Q: A bulky tryptophan, set in a helix near the end of the chain, stands out in this site on the prophage CP4-57 regulatory protein AlpA from Halomonas. The binder is a nanobody.

Target sequence: MADPTRAATTGGNDTTAPEKQSASNAWHAWLSVKQLASRYGAHEATIWRWSREGRFVQPVKLAGNLTRWSLSDVESWEQAQREASA

Starting binder: ELQLVESGGGLVQAGGSLTVSCAASGFPFRLFGMGWSRQAPGKERELVAGINNGGRTTYADTVKGRFTISRDNAKNTLYLQMNSLKPEDTAMYYCARLTWNYDTGTWRAYYWGQGTQVTVSG

The predicted pose of the binder on its target:
């Protein structure tokens, strides 16, 4: 999680052999508020409000005043919402 | 694998203080709101304190000013400091993981530990 360059490698991976370009895998990626708004069909203001109110994943401030959400945290939160809806 | 284990309950005199704690495991504790519910004999379970994943707290009116909820995300531990205890605070105290119900606009506890007994004698 503490290595933002892993998210960049998802977009820059060589396409030749491997299976999982985005994977893929457990390596970390970052989401913007715009990506989250699109993901949930909500306004950006809603994403900010949910985080501020503790209803959603807390964002992380990265270098350069960037604010991003961890994809793995978002996925964990989503799984818990599915379980709670049962 | 999800576990919430409460401890620290006991017998205390009215006016006294007690801290209960909850060790959480099996889930990413820092992502979730957490709370303390209590249930006295013959009564329904009541959420008395909550703390969201950003650290903001809420309290039932019956405990506001006397109880303090806190969390330590590095230790996956939730705390409830209870001061100025009254016989009416006698109950089983349960650690709970909270979720926001978007349909009703309310917090809901949907997983509970086994509880720790707090008994306040007058």
């Amino acid at each position: 999680m503490a290595d933002p360059t892993r998210a960049a490698t998802t977009g820059g991976n060589d396409t030749t052999a491997p299976e999982k370009q985005s994977a893929s895998n457990a390596w970390h990626a970052w989401l913007s508020v715009k990506q989250l708004a699109s993901r949930y069909g909500a306004h950006e203001a809603t994403i900010w409000r949910w985080s501020r109110e503790g209803r959603f994943v807390q964002p992380v401030k990265l270098a350069g005043n960037l604010t991003r959400w961890s994809l793995s945290d978002v996925e964990s939160w989503e799984q818990a919402q599915r379980e709670a809806s049962a | 694998e999800l576990q919430l284990v409460e401890s620290g309950g006991g017998l205390v005199q009215a006016g006294g203080s007690l801290t209960v704690s909850c060790a959480a495991s099996g889930f990413p504790f820092r992502l979730f709101g957490m709370g303390w519910s209590r249930q006295a004999p013959g009564k329904e379970r009541e959420l008395v304190a909550g703390i969201n994943n950003g650290g903001r707290t809420t309290y039932a009116d019956t405990v506001k000013g006397r109880f303090t909820i806190s969390r330590d995300n590095a230790k996956n531990t939730l705390y409830l400091q209870m001061n100025s205890l009254k016989p009416e605070d006698t109950a089983m105290y349960y650690c709970a993981r909270l979720t926001w119900n978007y349909d009703t606009g309310t917090w809901r506890a949907y997983y509970w530990g086994q509880g720790t007994q707090v008994t306040v004698s007058g």

How do they meet?

A: The structures and binding effects described here are all computed, and none is a laboratory measurement. Residues are numbered sequentially along each chain, without an antibody numbering scheme.

That tryptophan is the target's W77. It lies in a helical stretch that includes D73, A80, E83 and A84, and the site also takes in W50 and a loop from G54 to Q58. Of the nanobody's binding loops, CDR1 meets the helix, CDR2 meets the target loop, and CDR3 reaches both. Each trial is compared with the current lead, the best design up to that point.

Q: What do N52K and W100D do to the starting binder?

A: Together they are predicted to impair binding. In CDR2, N52 hydrogen-bonds to the backbone of target E53 and rests against G54, while W100 in CDR3 lies against target R55. The variant cannot be placed reliably, so the contacts of the new charged side chains are unknown and neither mutation can be blamed alone.

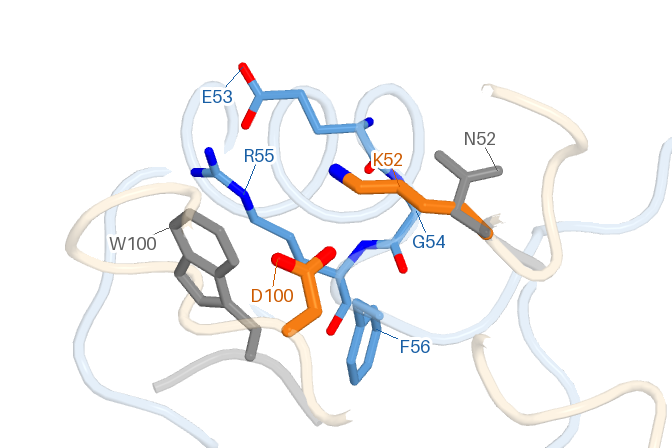
N52K and W100D overlaid on the earlier pose, with old side chains gray, new ones orange and target E53 to F56 blue. Dashes in these pictures mark polar contacts in a single prediction; the text follows the consensus of the predictions, so the two can differ.

Q: What about N53F, in CDR2?

A: It is predicted to impair binding. The binder's N53 sits against target G54 and Q58, hydrogen-bonding to Q58 and the backbone of F56. No dependable pose emerges for the variant, but a phenyl ring cannot make those bonds, which may explain the loss.

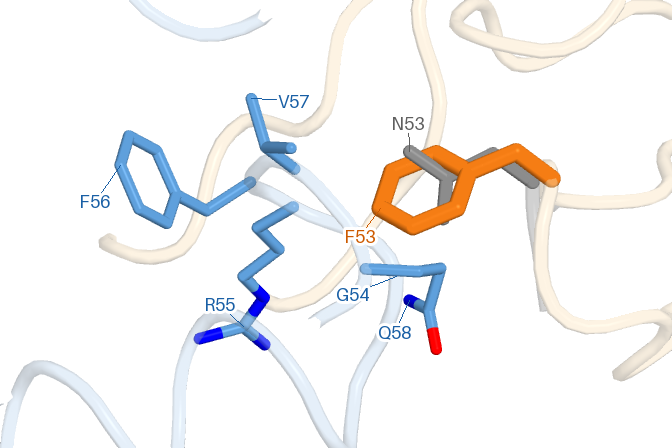
N53F overlaid on the earlier pose, beside target G54 to Q58.

Q: And F32Y, in CDR1?

A: This mutation is also predicted to impair binding, so the starting design remains the current lead. The binder's F32 contacts target A80. Where the tyrosine would sit is uncertain, though its added hydroxyl may be poorly suited to that nonpolar contact.

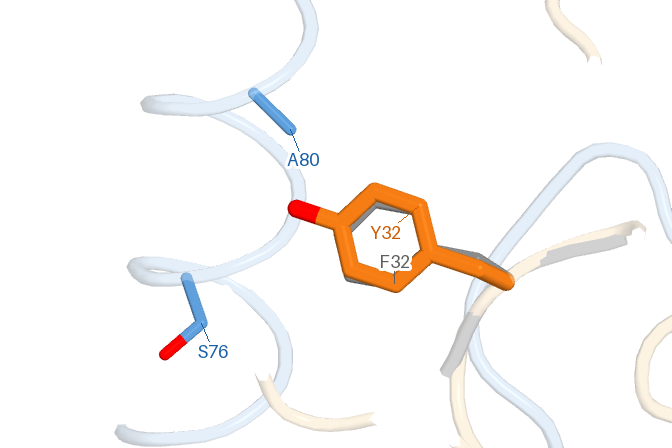
F32Y overlaid on the earlier pose, near target S76 and A80.

Q: How does Y102F fare in CDR3?

A: It is predicted to improve binding and is carried forward. The binder's Y102 lies against target W50 and W77 and hydrogen-bonds to the backbone of R55. Phenylalanine gives up that bond but stays against the tryptophans. The ring therefore seems to be the useful part, and the hydroxyl's bond may not repay the cost of taking it out of water.

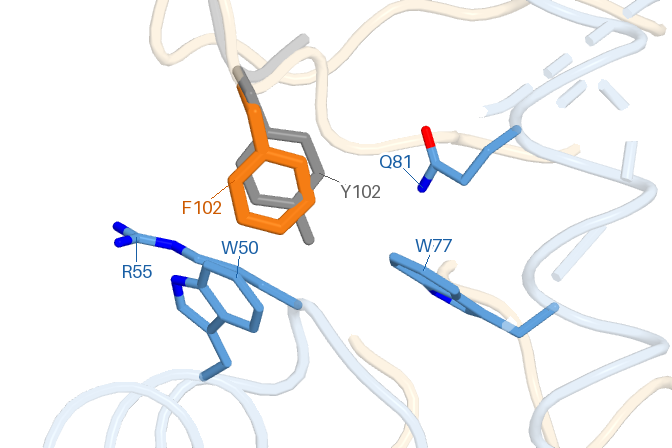
Y102F with the old binder overlaid on the new pose, among target W50, R55, W77 and Q81.

Q: With F102 in place, what follows from N52M and N53S?

A: The pair is predicted to impair binding. It replaces the CDR2 asparagines that hydrogen-bond to target E53, F56 and Q58. Methionine lacks their amide and serine has less reach, but the variant's placement is too uncertain to say which matters.

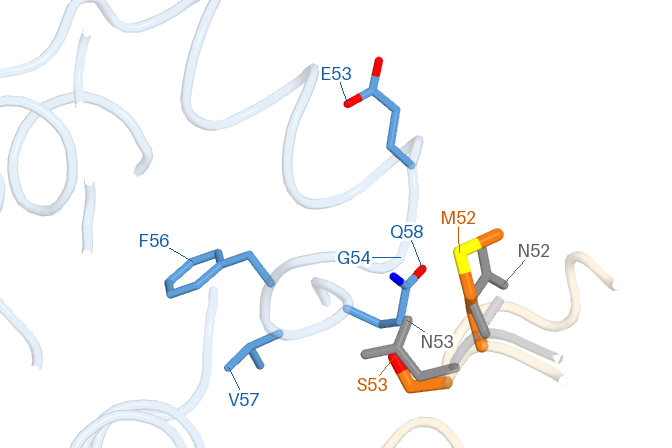
N52M and N53S near target E53, G54, F56 and Q58.

Q: What if N53S comes with Y110D?

A: That combination is predicted to impair binding severely. Besides shortening the binder's N53 at the target loop, it replaces Y110, a CDR3 ring resting on target A84, with a small charged group. Aspartate is plausibly a poor partner for alanine's methyl group, although there is no trustworthy pose to show it.

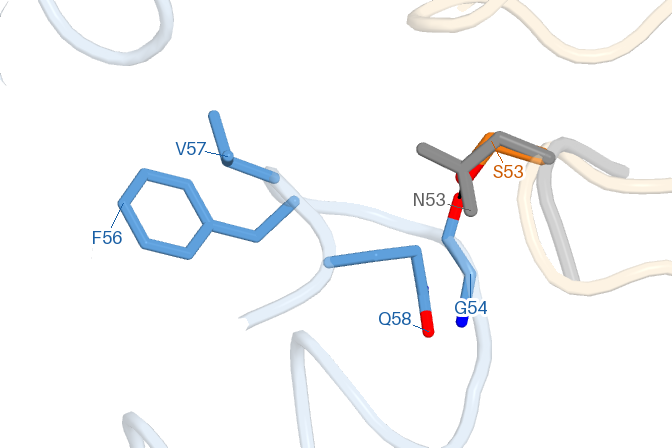
N53S beside target G54, F56, V57 and Q58.

Q: What does F102V do by itself?

A: It is predicted to impair binding, and the current lead keeps F102. The variant's position on the target is unresolved. A reasonable inference is that valine, though hydrophobic, is too short to cover target W50 and W77 as the ring does.

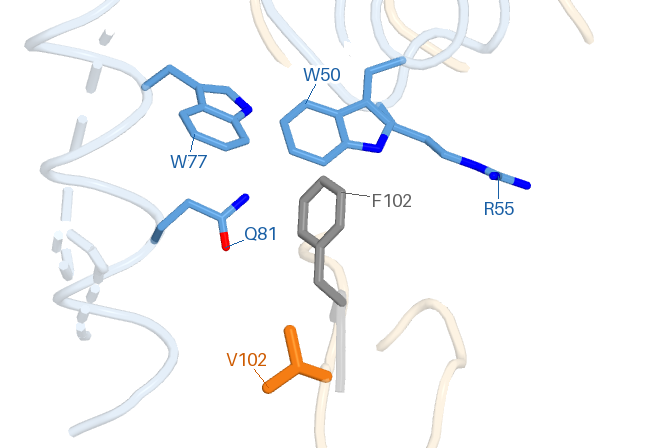
F102V overlaid on the earlier pose, among target W50, R55, W77 and Q81.

Q: How about L31V with N52S?

A: These are predicted to improve binding greatly, and both join the current lead. In CDR1, V31 keeps leucine's contact with target D73. In CDR2, S52 loses asparagine's hydrogen bond and only grazes target E53 and G54.

New contacts appear elsewhere: binder P28 meets target S76, binder F32 reaches target W77, and the backbone of binder W100 hydrogen-bonds to target Q81. The smaller side chains may let the nanobody settle closer to the helix, but their separate contributions are unknown.

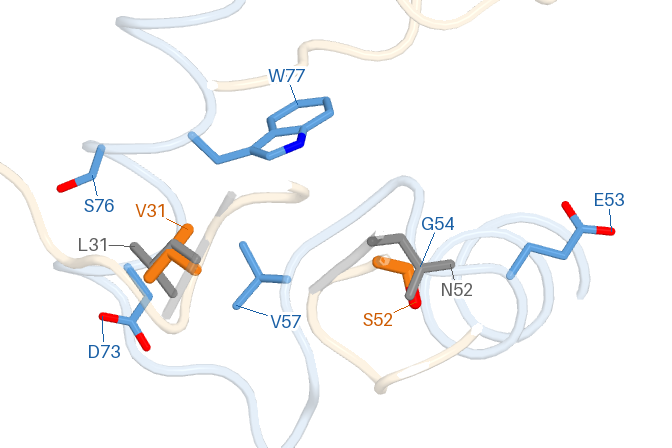
L31V and N52S with target E53, G54, D73, S76 and W77.

Q: On that design, what is the effect of F32W and T99S?

A: They are predicted to impair binding sharply. The binder's F32 now lies against target W77 and A80, and T99 in CDR3 touches target Q81 and A84. Tryptophan may crowd the helix, while serine gives up a methyl group that could help packing. With no reliable model of this complex, both ideas are tentative.

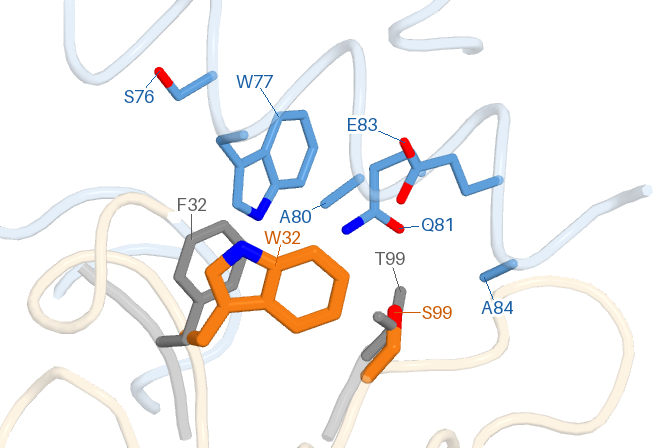
F32W and T99S along target W77, A80, Q81 and A84.

Q: And V31I together with F102I?

A: This variant is predicted to impair binding. The binder's I31 keeps valine's contact with target D73 and adds S76 and W77. However, I102 leaves the target tryptophans and merely brushes Q81, and binder F32 loses target W77. The extra contact at position 31 apparently does not make up for the lost aromatic packing.

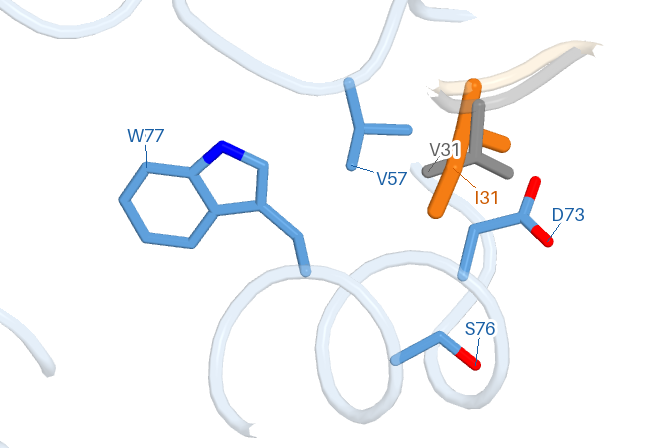
V31I near target V57, D73, S76 and W77.

Q: What happens when F102I is paired with N53Q?

A: The mutations are predicted to impair binding heavily, and the variant has no well-defined pose. Glutamine keeps the amide of binder N53, but its extra length may misalign the bonds to target F56 and Q58. Isoleucine again removes the ring that meets target W50 and W77, so either change could contribute.

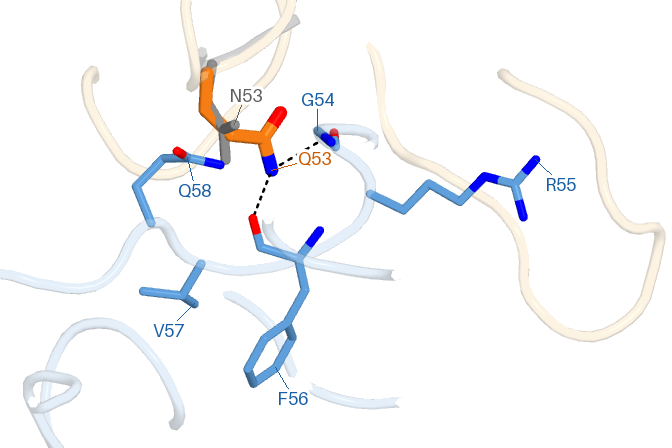
N53Q beside target G54 to Q58.

Q: What comes of F32E and Y110H?

A: They are predicted to impair binding by a wide margin. Where binder F32 lies against target W77 and A80, glutamate hardly reaches A80. H110 keeps tyrosine's contact with target A84, and binder R108 gains a hydrogen bond to that residue's backbone. Meanwhile binder W107 loses target R55, and binder Y111 loses its hydrogen bond to target E83. A charge on the nonpolar patch is a plausible cause, though F32E is not tested alone.

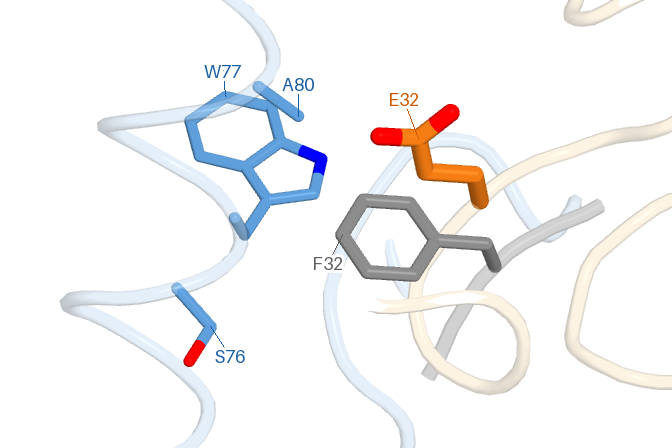
F32E near target S76, W77 and A80.

Q: How do T99L and F102V compare with the current lead?

A: They are predicted to impair binding. The binder's L99 touches target A80 in place of Q81 and A84, and V102 loses the tryptophans without finding a lasting partner. The salt bridge from binder R97 to target E83 disappears, as do the contacts of binder W107 with target R55 and binder Y111 with E83. Since F102V is unfavorable by itself, leucine's share is unclear.

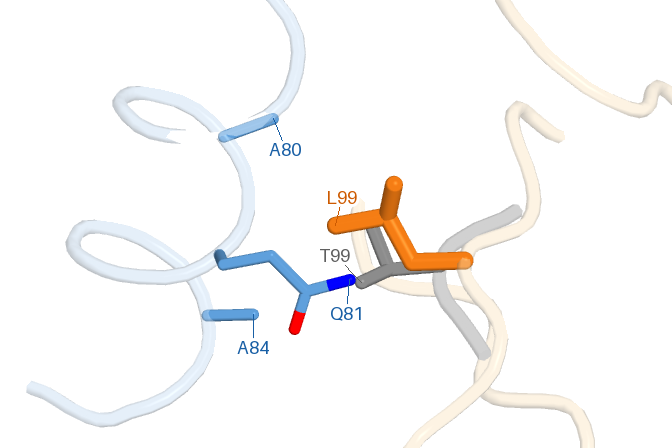
T99L beside target A80, Q81 and A84.

Q: What about R56D with T99V?

A: This pair is predicted to improve binding, and both mutations are carried forward. Valine resembles threonine in shape, with a methyl replacing the hydroxyl. Binder V99 keeps target Q81 and A84 and adds A80, suggesting that a compact nonpolar group suits these alanines.

In CDR2, R56 hydrogen-bonds to the backbone of target R52, whereas D56 makes no persistent contact. The pose also shifts, and binder Y111 loses its bond to target E83. The contacts do not explain whether D56 helps, and valine cannot take sole credit.

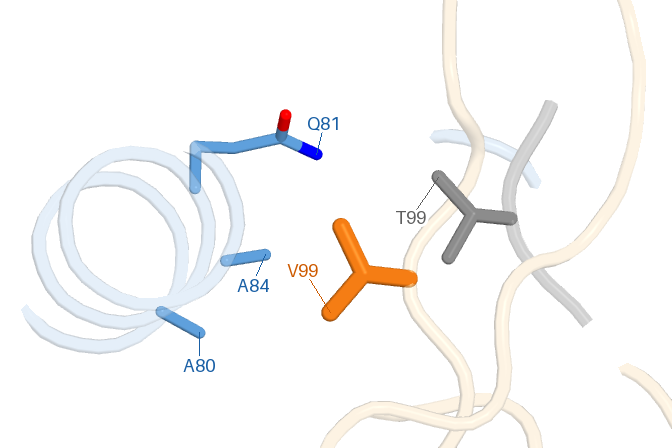
T99V beside target A80, Q81 and A84.

Q: From there, what do F102L and Y110D do?

A: They are predicted to impair binding strongly. Each removes a CDR3 ring, one from target W50 and W77 and the other from target A84. The variant cannot be positioned with confidence, but the loss of flat packing surfaces is a likely explanation.

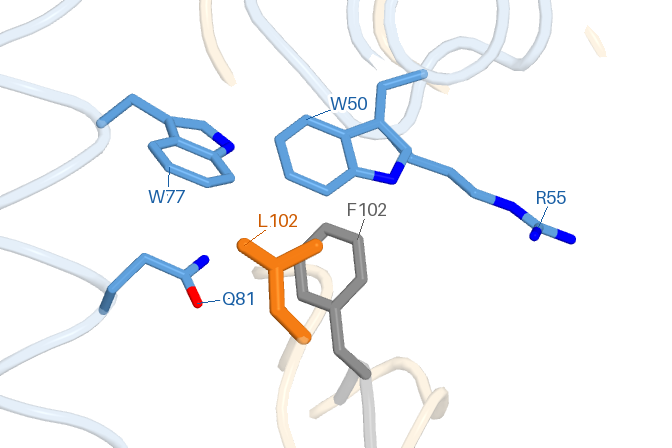
F102L among target W50, R55, W77 and Q81.

Q: How do N53S and Y110D behave on the current lead?

A: Here too they are predicted to impair binding severely. Binder S53 keeps the hydrogen bonds to target F56 and Q58 but loses asparagine's packing against G54 and Q58. D110 leaves target A84 and has no stable contact.

The pose shifts, bringing binder V31 against target W77 and binder R108 against target A84. In exchange, the binder's F32, R97 and V99 lose target W77, E83 and A84, respectively. Preserving the loop's hydrogen bonds thus seems insufficient when the surrounding fit changes.

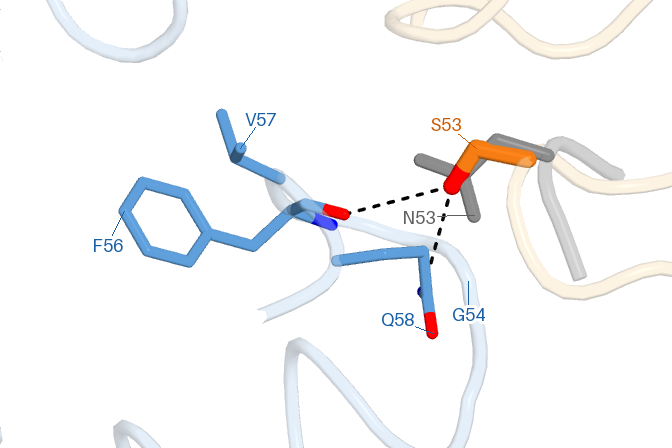
N53S with target G54, F56, V57 and Q58.

Q: And V31F with W107F?

A: These mutations are predicted to impair binding greatly. The binder's V31 touches target D73, and W107 in CDR3 covers target G54 and R55. Phenylalanine might be too bulky at the first position and too small at the second, but no credible pose is available to check either idea.

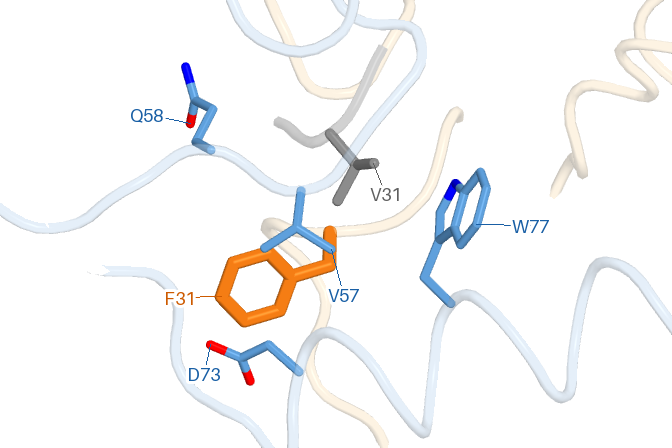
V31F near target V57, Q58, D73 and W77.

Q: Which design ranks highest overall?

A: It is the one carrying L31V, N52S, R56D, T99V and Y102F. Together these are predicted to improve binding greatly over the start, with moderate confidence in the modelled interface.

Final binder: ELQLVESGGGLVQAGGSLTVSCAASGFPFRVFGMGWSRQAPGKERELVAGISNGGDTTYADTVKGRFTISRDNAKNTLYLQMNSLKPEDTAMYYCARLVWNFDTGTWRAYYWGQGTQVTVSG

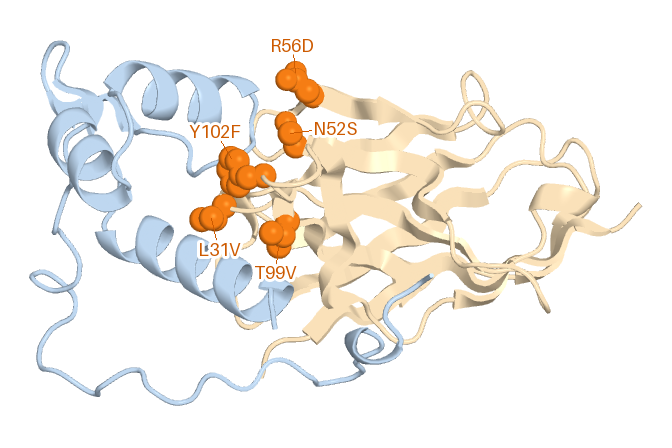
The whole final complex, with the target pale blue, the binder pale orange and side chains that differ from the start as orange spheres.

Q: What does this target want from a binder?

A: The predictions favor phenylalanine at binder position 102, against target W50 and W77, and at 32, against target S76, W77 and A80. They also favor asparagine at 53, which both packs against and hydrogen-bonds to the target loop. Single mutations support each of these choices. The case for compact residues, valine at 31 and 99 and serine at 52, rests on paired mutations.

Around that core, the modelled binder lays W100 and W107 against target R55, and Y110 against target A84. Its R30 and R97 form salt bridges with target D73 and E83, though neither arginine is varied.

The predictions disfavor a hydroxyl on the ring at binder 32 or 102, an aliphatic side chain at 102, and every tested replacement of N53. With less certainty, they also argue against large side chains at 31 or 52 and acidic residues in place of the rings at 32, 100 and 110.